# A nanobody against the FDX-ACB domain of phenylalanine–tRNA ligase

The starting design is a 122-residue nanobody that lays its CDR2 and CDR3 loops across the strands of its target, the FDX-ACB domain of the phenylalanine–tRNA ligase beta subunit from Chlorobium luteolum.

Target sequence: SKFPAVQRDLSFILPGTVPVQSLVGLVRSSDPLIRDVSVFDVFERGSGGGGERSVGLSISIADHSGTLQEGRISEILRTVGVNAESKLGAVIR

Starting nanobody: EVQLVESGGGLVQPGGSLRLSCAASGFTFSDYIMSWVRQAPGKGLEWIGRIYRLGPPRYNPSLESLVTISRDNSKNTLYLQMNSLRAEDTATYYCARAEDFFFLDLGDYDYWGQGTTVTVSS

This is the structural model for those sequences.
């Protein structure tokens, strides 16, 4: 690979009715520079399977045509947060 | 009763290597985040790294090249491998348990071991 990927971790509170894979898919598709999204942790607060979950995602961002600037990375992550909240009710914690 | 018991400390020469173990009991080990923290004599606590339930460990950037954290859920044991040890690595080393991965600071660890002492000296 030409330029190294940058890893960023995000933490979400996800409604208990929303599958984790829905969040992964939405984040993965939020920007073409997002190369991979993996779950590093899931923690369910409340007993009984309907409680909110805390979901930790590791996001790989890379621009194969050049060096990523921190401003571009920040914009990508902001878009991820807006999309997750508007479409899935998932809030960055 | 939750228990965390560190072992493997002792006297080691500069440049040497050491593997510490933390034996866990009284809880479902695989359900928890685990961390290593150390305290040099006369100093405050210094976070070494943590290992999540699913993903790879995360390290204090100043120590990342010197340490490796792993867990064996079948043996309820957390490990800390340390290499190229220096006198400043002399400290008591603790393992600690946490449930939530968000904003993990020292107050978020609910159980701590007693610690094992590592002395790096000629």

Numbering is sequential along each chain and follows no antibody scheme. In CDR2, Y52, R53, L54 and G55 gather around target F40 and D41, while R58 pairs with target D9. In CDR3, E99 through F102 cover a patch that includes target S11, F43, S54 and R93.

All structures and binding effects here are computed, with none tested by experiment. Each candidate is made from, and compared with, the incumbent, the best design so far.

## The loops over target F40, D41 and F43

Binder D100 rests on target F43 and forms salt bridges with target R45 and R93, while binder F102 touches target S11 and R93. Would D100M+F102R tighten or loosen the grip?

Loosen it greatly, the prediction says, and no reliable pose emerges. Removing an acid and adding a positive charge near two target arginines plausibly turns attraction into repulsion.

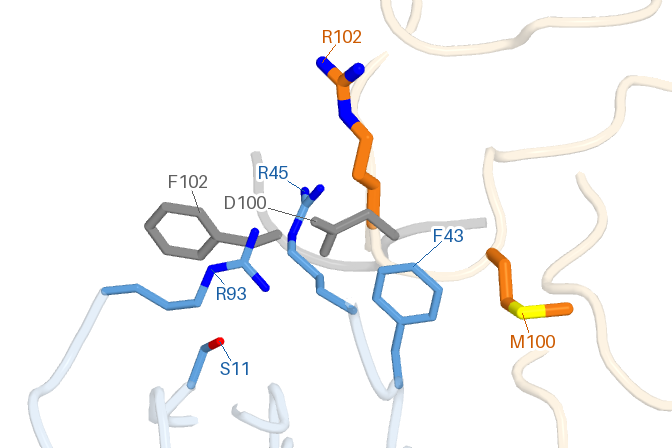
D100M+F102R is laid onto the earlier pose by target S11, F43, R45 and R93, with old side chains gray, new ones orange and target residues blue. Throughout, dashed lines are the polar contacts of just the one model drawn; the text follows the consensus of the predictions, so the two can differ.

Binder Y52 lies against target F40 and D41, and binder G55 shares a backbone hydrogen bond with that F40. What happens to binding with Y52R+G55E?

It probably deteriorates sharply, and the binder's placement becomes uncertain. Losing either the aromatic ring or glycine's backbone freedom could be responsible.

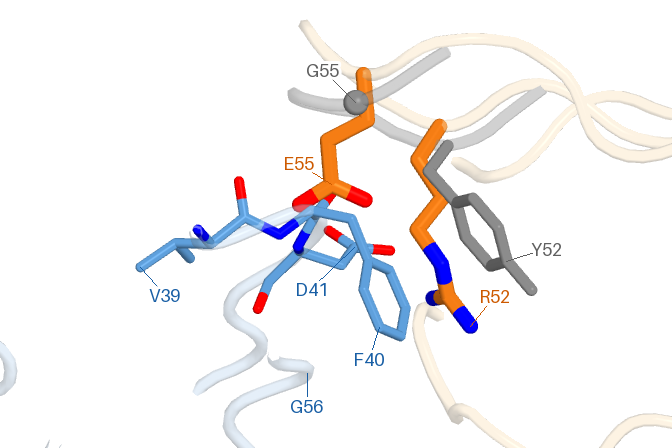
Y52R+G55E is laid onto the earlier pose by target V39, F40, D41 and G56.

Binder E99 touches target F43, and binder F101 nestles among target S11, F40, D41, S54, V55 and G56. Does E99R+F101R affect binding?

It seems to: predicted binding is far weaker, with no dependable pose. A long, charged arginine may fit poorly where the ring sat, though neither mutation is isolated.

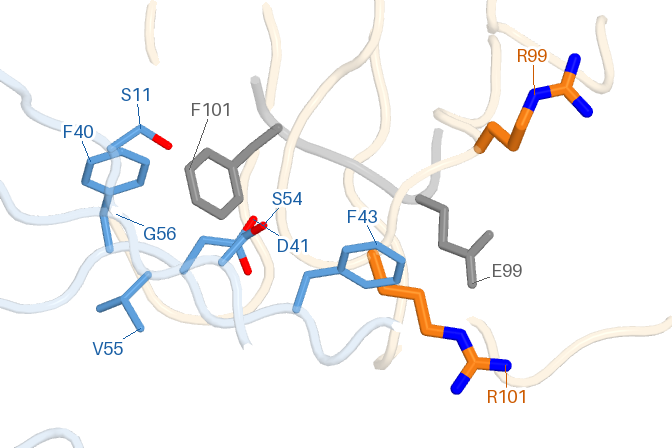
E99R+F101R is laid onto the earlier pose by target residues including F40, D41, F43 and S54.

Would F101H alone, replacing the ring in that same niche, strengthen or weaken the hold?

Weaken it greatly, as modeled. No trustworthy pose is available to explain why histidine fares poorly in this version of the loop. The starting design remains the incumbent.

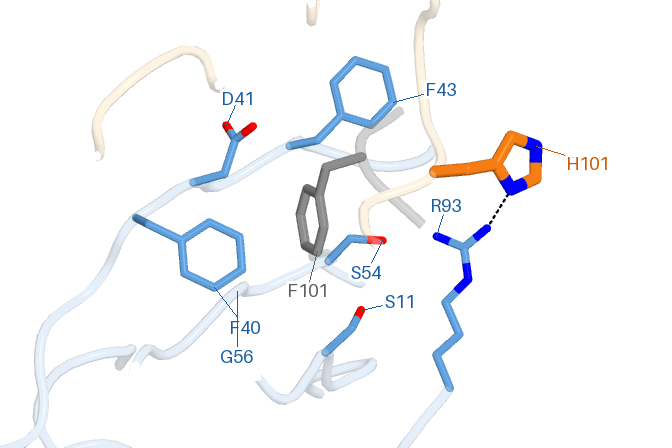
F101H is shown with target residues including S11, F40, D41 and S54.

## The edge at target S11 and R93

Binder F102 leans on target S11 and R93, while binder L106 has no lasting contact. What becomes of binding with F102L+L106F?

It probably improves, and this candidate becomes the incumbent. L102 keeps both contacts and adds target I13 and S54, while F106 still has no steady partner. Branched leucine may fit this edge better, but an indirect contribution from F106 is possible.

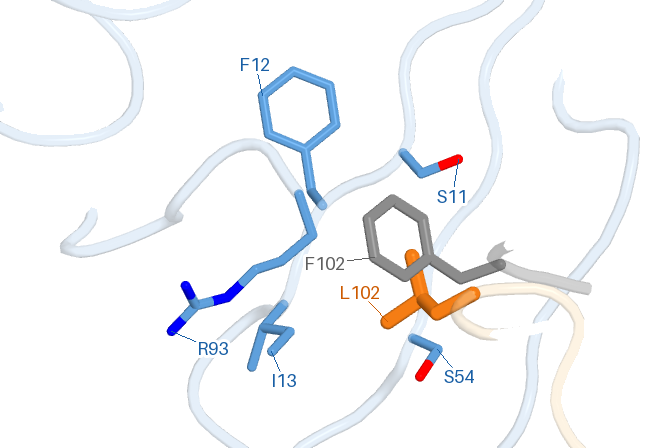
F102L is shown with target S11, F12, I13, S54 and R93.

## Around target D41 and S54

Binder R53 forms a salt bridge with target D41 and touches target F43. Binder L54 covers target F40 and D41, bonding to the F40 backbone. Does R53K+L54D make a difference?

It appears to: computed binding falls steeply, and the pose is unresolved. Lysine keeps the charge but has fewer hydrogen-bonding options, and the new aspartate may repel target D41.

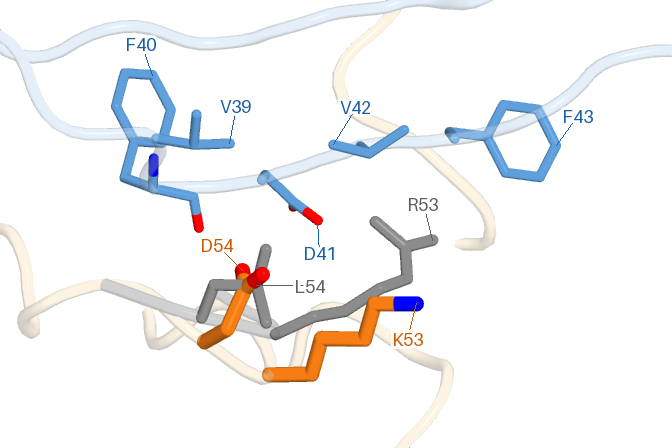
R53K+L54D is laid onto the earlier pose by target V39 through F43.

Binder F101 still sits between target F40, D41 and the S54–G56 strand, and binder L102 meets target S11, I13, S54 and R93. Would F101H+L102E tighten or loosen the grip?

Tighten it greatly, by prediction, and both mutations are carried forward. H101 hydrogen-bonds to target D41 and S54, and E102 to target S11 while touching target R93. Binder R53 gains a backbone hydrogen bond to target D41 and binder L54 reaches target V42, though binder D100 loses its bridge to target R45. Histidine fared badly in the starting design, so its polar bonds likely pay off only in suitable surroundings.

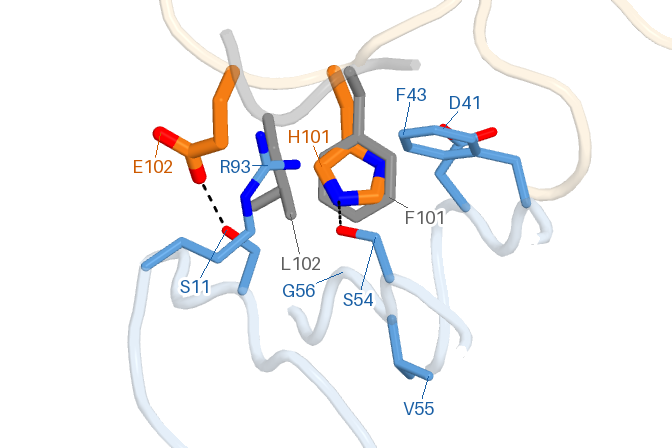
F101H+L102E is shown with target residues including S11, D41, S54 and R93.

With binder H101 now bonded to target D41 and S54, what happens on reverting it by H101F?

Binding probably deteriorates. Phenylalanine fills the site but makes neither hydrogen bond, and binder E102 stops packing against target S11. This suggests that histidine itself contributes to the preceding gain.

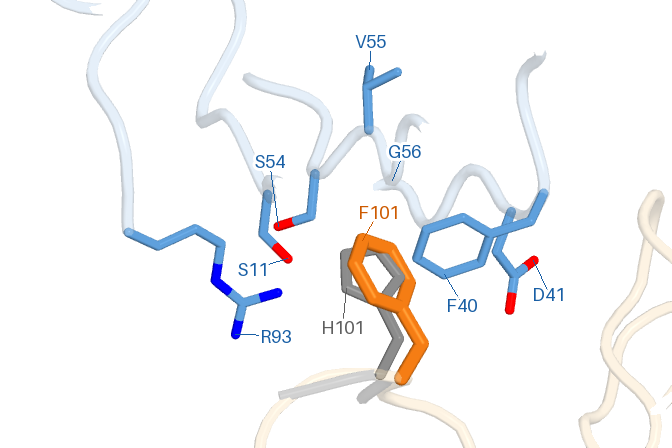
H101F is shown with target residues including S11, F40, D41 and S54.

## Along the target strand from V39 to F43

Binder L54 contacts target F40, D41 and V42, and binder E99 meets target F43. Does L54Y+E99Y alter binding?

Apparently so: modeled binding is much weaker, without a settled pose. One or both tyrosines may be too bulky to lie against the strand.

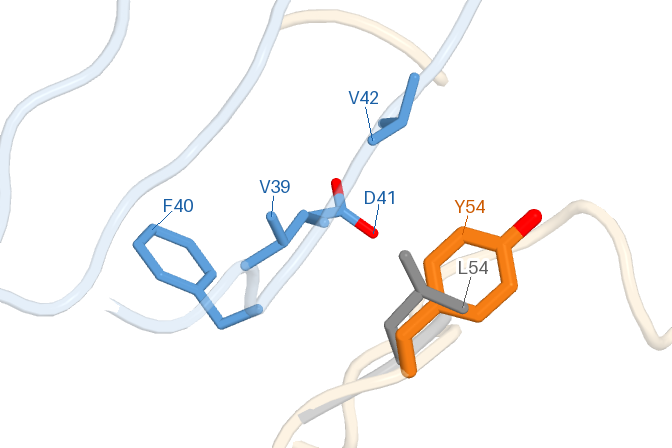
L54Y is laid onto the earlier pose by target V39, F40, D41 and V42.

Binder P57 has no steady contact with the target. Would P57T firm up or slacken the hold?

Firm it up, the prediction says, making this the incumbent. T57 has no steady contact either, but its neighbors adjust. L54 trades target V42 for V39, P56 meets target F40, and L54 and G55 lose their backbone bonds to that F40. Removing proline may let the loop settle more comfortably, although the contacts alone do not explain the gain.

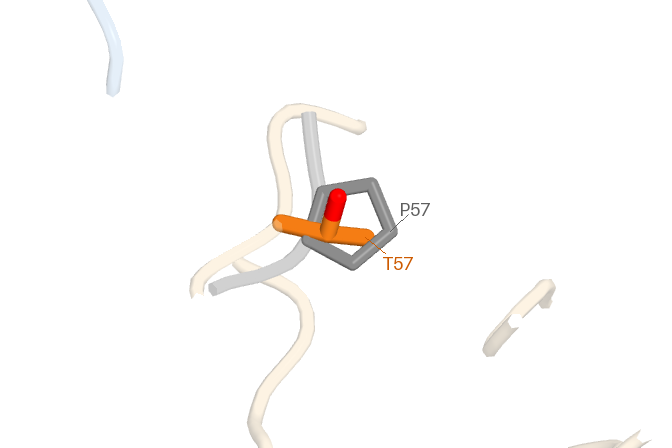
P57T is shown with no target residue close enough to draw.

Binder R53 holds target D41 by a salt bridge and a backbone hydrogen bond, and binder E102 bonds to target S11. How does binding fare with R53H+E102N?

It probably worsens greatly, and the pose shifts. H53 hydrogen-bonds to target D41 without a salt bridge, N102 only grazes target S11 and R93, and binder L54 leaves target V39 and F40. Either lost charge could matter.

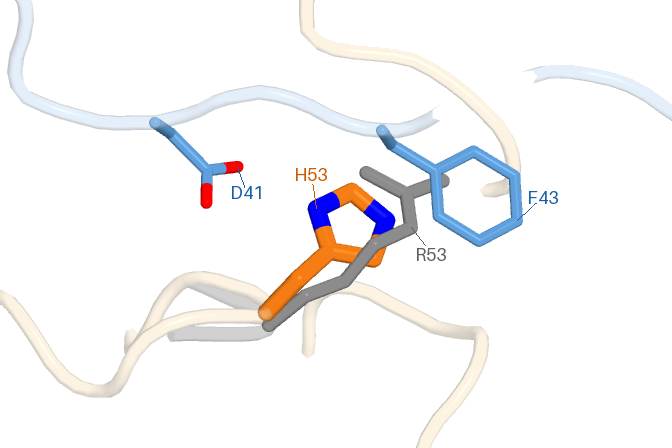
R53H is shown by target D41 and F43, with the old binder laid onto the new pose.

Binder I33, in CDR1, rests against target D41, while binder E99 now just brushes target F43. Does I33Y+E99Y affect binding?

It seems to: predicted binding drops sharply, leaving no credible pose. Crowding around target D41 is one possible cause.

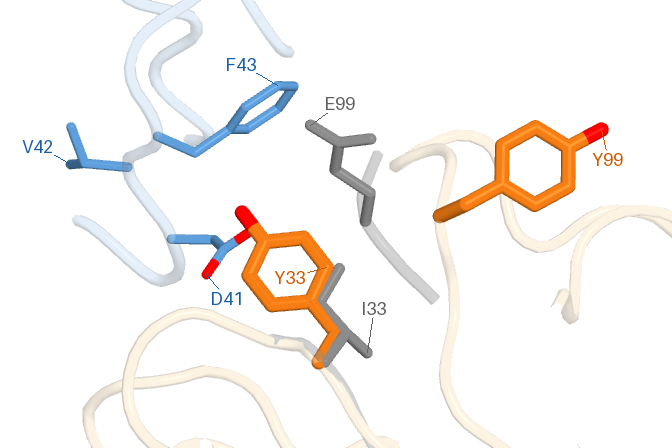
I33Y+E99Y is laid onto the earlier pose by target D41, V42 and F43.

Would R53I, replacing the binder arginine that pairs with target D41 and lies on target F43, tighten or loosen the grip?

Loosen it severely, as computed. The binder adopts a different pose, with I53 against target S86 and K87 and bonded to the S86 backbone. Isoleucine cannot form a salt bridge, which suggests that the arginine helps anchor the original arrangement.

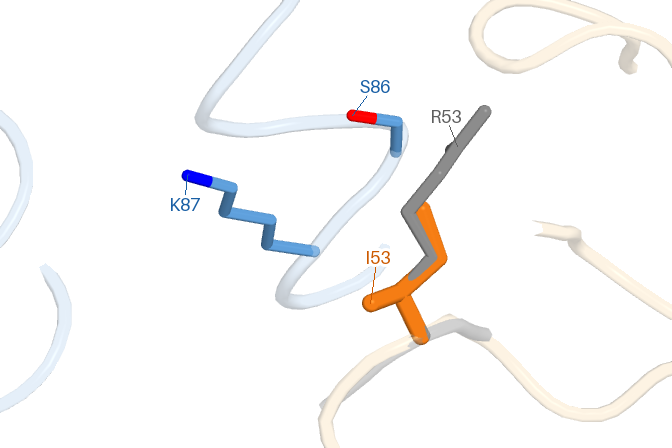
R53I is shown by target S86 and K87, with the old binder laid onto the new pose.

What happens when I33Y alone replaces the binder isoleucine touching target D41?

Binding probably deteriorates badly, and no clear pose results. This mutation is thus enough for a large predicted loss without E99Y, perhaps because the ring lacks room.

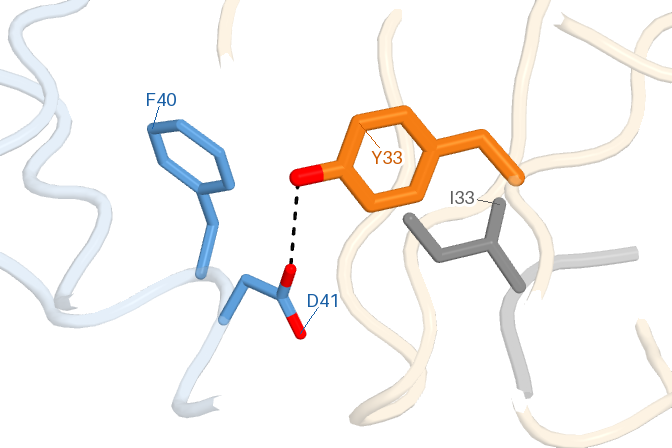
I33Y is shown with target F40 and D41.

Binder H101 still bonds to target D41 and S54. Does H101F matter now that the incumbent carries T57?

It appears to: modeled binding is far weaker. F101 adds contact with target S11 and G56 but forfeits both hydrogen bonds. Binder E99 settles onto target F43, while binder I33 leaves target D41. Extra packing seems a poor substitute for polar bonds here.

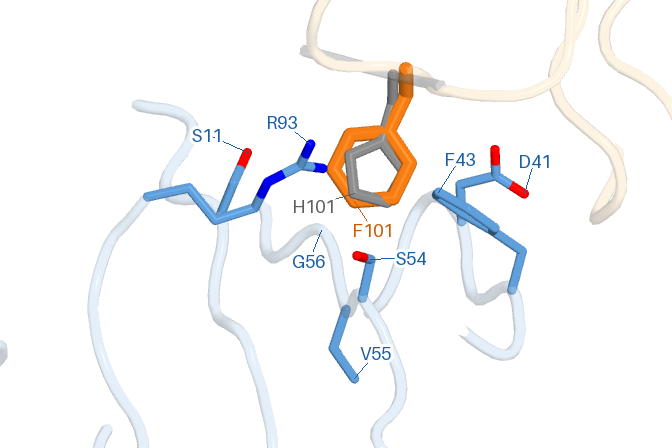
H101F is shown with target residues including S11, D41, F43 and S54.

Binder I33 and R53 both contact target D41. Would I33H+R53M strengthen or weaken the hold?

Weaken it greatly, by prediction, with no reliable placement. Methionine is long but uncharged, so the missing salt bridge is a likely cause, though H33 may share the blame.

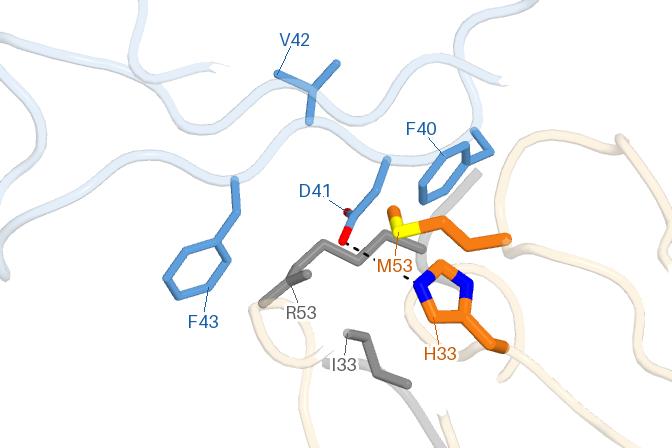
I33H+R53M is shown with target F40, D41, V42 and F43.

## The flanks at target R93 and F40

Binder D100 touches target F43 and pairs with target R93. What happens to binding with D100H?

It probably declines steeply. H100 stays on target F43 but loses the salt bridge. Binder H101 gains a bond to target S11, and binder E102 engages target R45 and S54, yet these apparently cannot replace the acid's interaction.

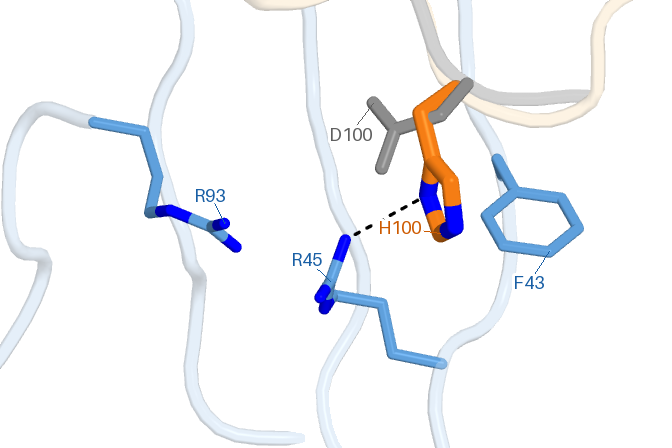
D100H is shown with target F43, R45 and R93.

Binder Y52 lies over target F40 and D41. Does Y52K change binding?

It seems to: binding is expected to be far weaker, and the pose is uncertain. Although lysine could in principle pair with target D41, it lacks the flat ring that probably suits target F40. The incumbent stands.

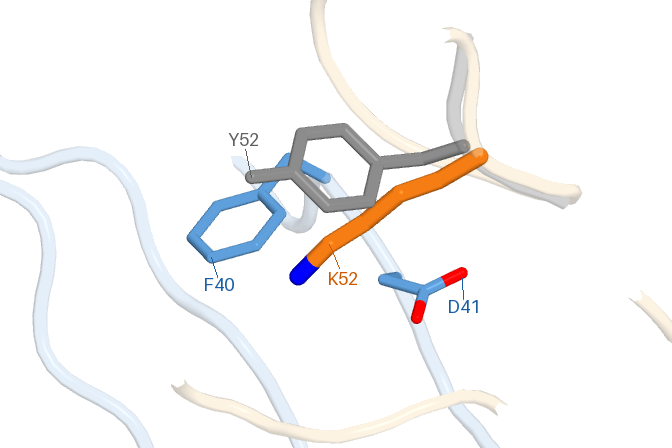
Y52K is laid onto the earlier pose by target F40 and D41.

## The whole interface

The best design overall carries P57T+F101H+F102E+L106F relative to the start. It is predicted to bind far better, with a confidently modeled interface.

Final nanobody: EVQLVESGGGLVQPGGSLRLSCAASGFTFSDYIMSWVRQAPGKGLEWIGRIYRLGPTRYNPSLESLVTISRDNSKNTLYLQMNSLRAEDTATYYCARAEDHEFLDFGDYDYWGQGTTVTVSS

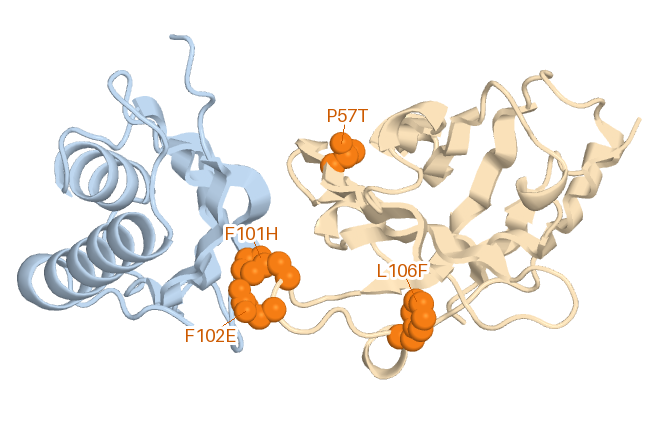
The final complex shows the target in pale blue and the binder in pale orange, with side chains that differ from the start as orange spheres.

The predictions favor a binder that surrounds target D41 with an arginine at position 53, a hydrogen-bonding histidine at 101 and a compact hydrophobic residue at 33. Histidine is favored when glutamate sits at 102, bonding to target S11. Around target F40, they favor aromatic Y52 and nonpolar L54 and P56, with threonine preferred to proline at 57. Salt bridges from binder D100 to target R93 and from binder R58 to target D9 complete the interface, though R58 is never varied.

They disfavor replacing binder R53 or D100, putting tyrosine at 33, and trading the ring at 52 for a positive charge. Candidates that add arginines within binder positions 99–102, or put aspartate or tyrosine at 54, also fare poorly, although those mutations are seen only in pairs.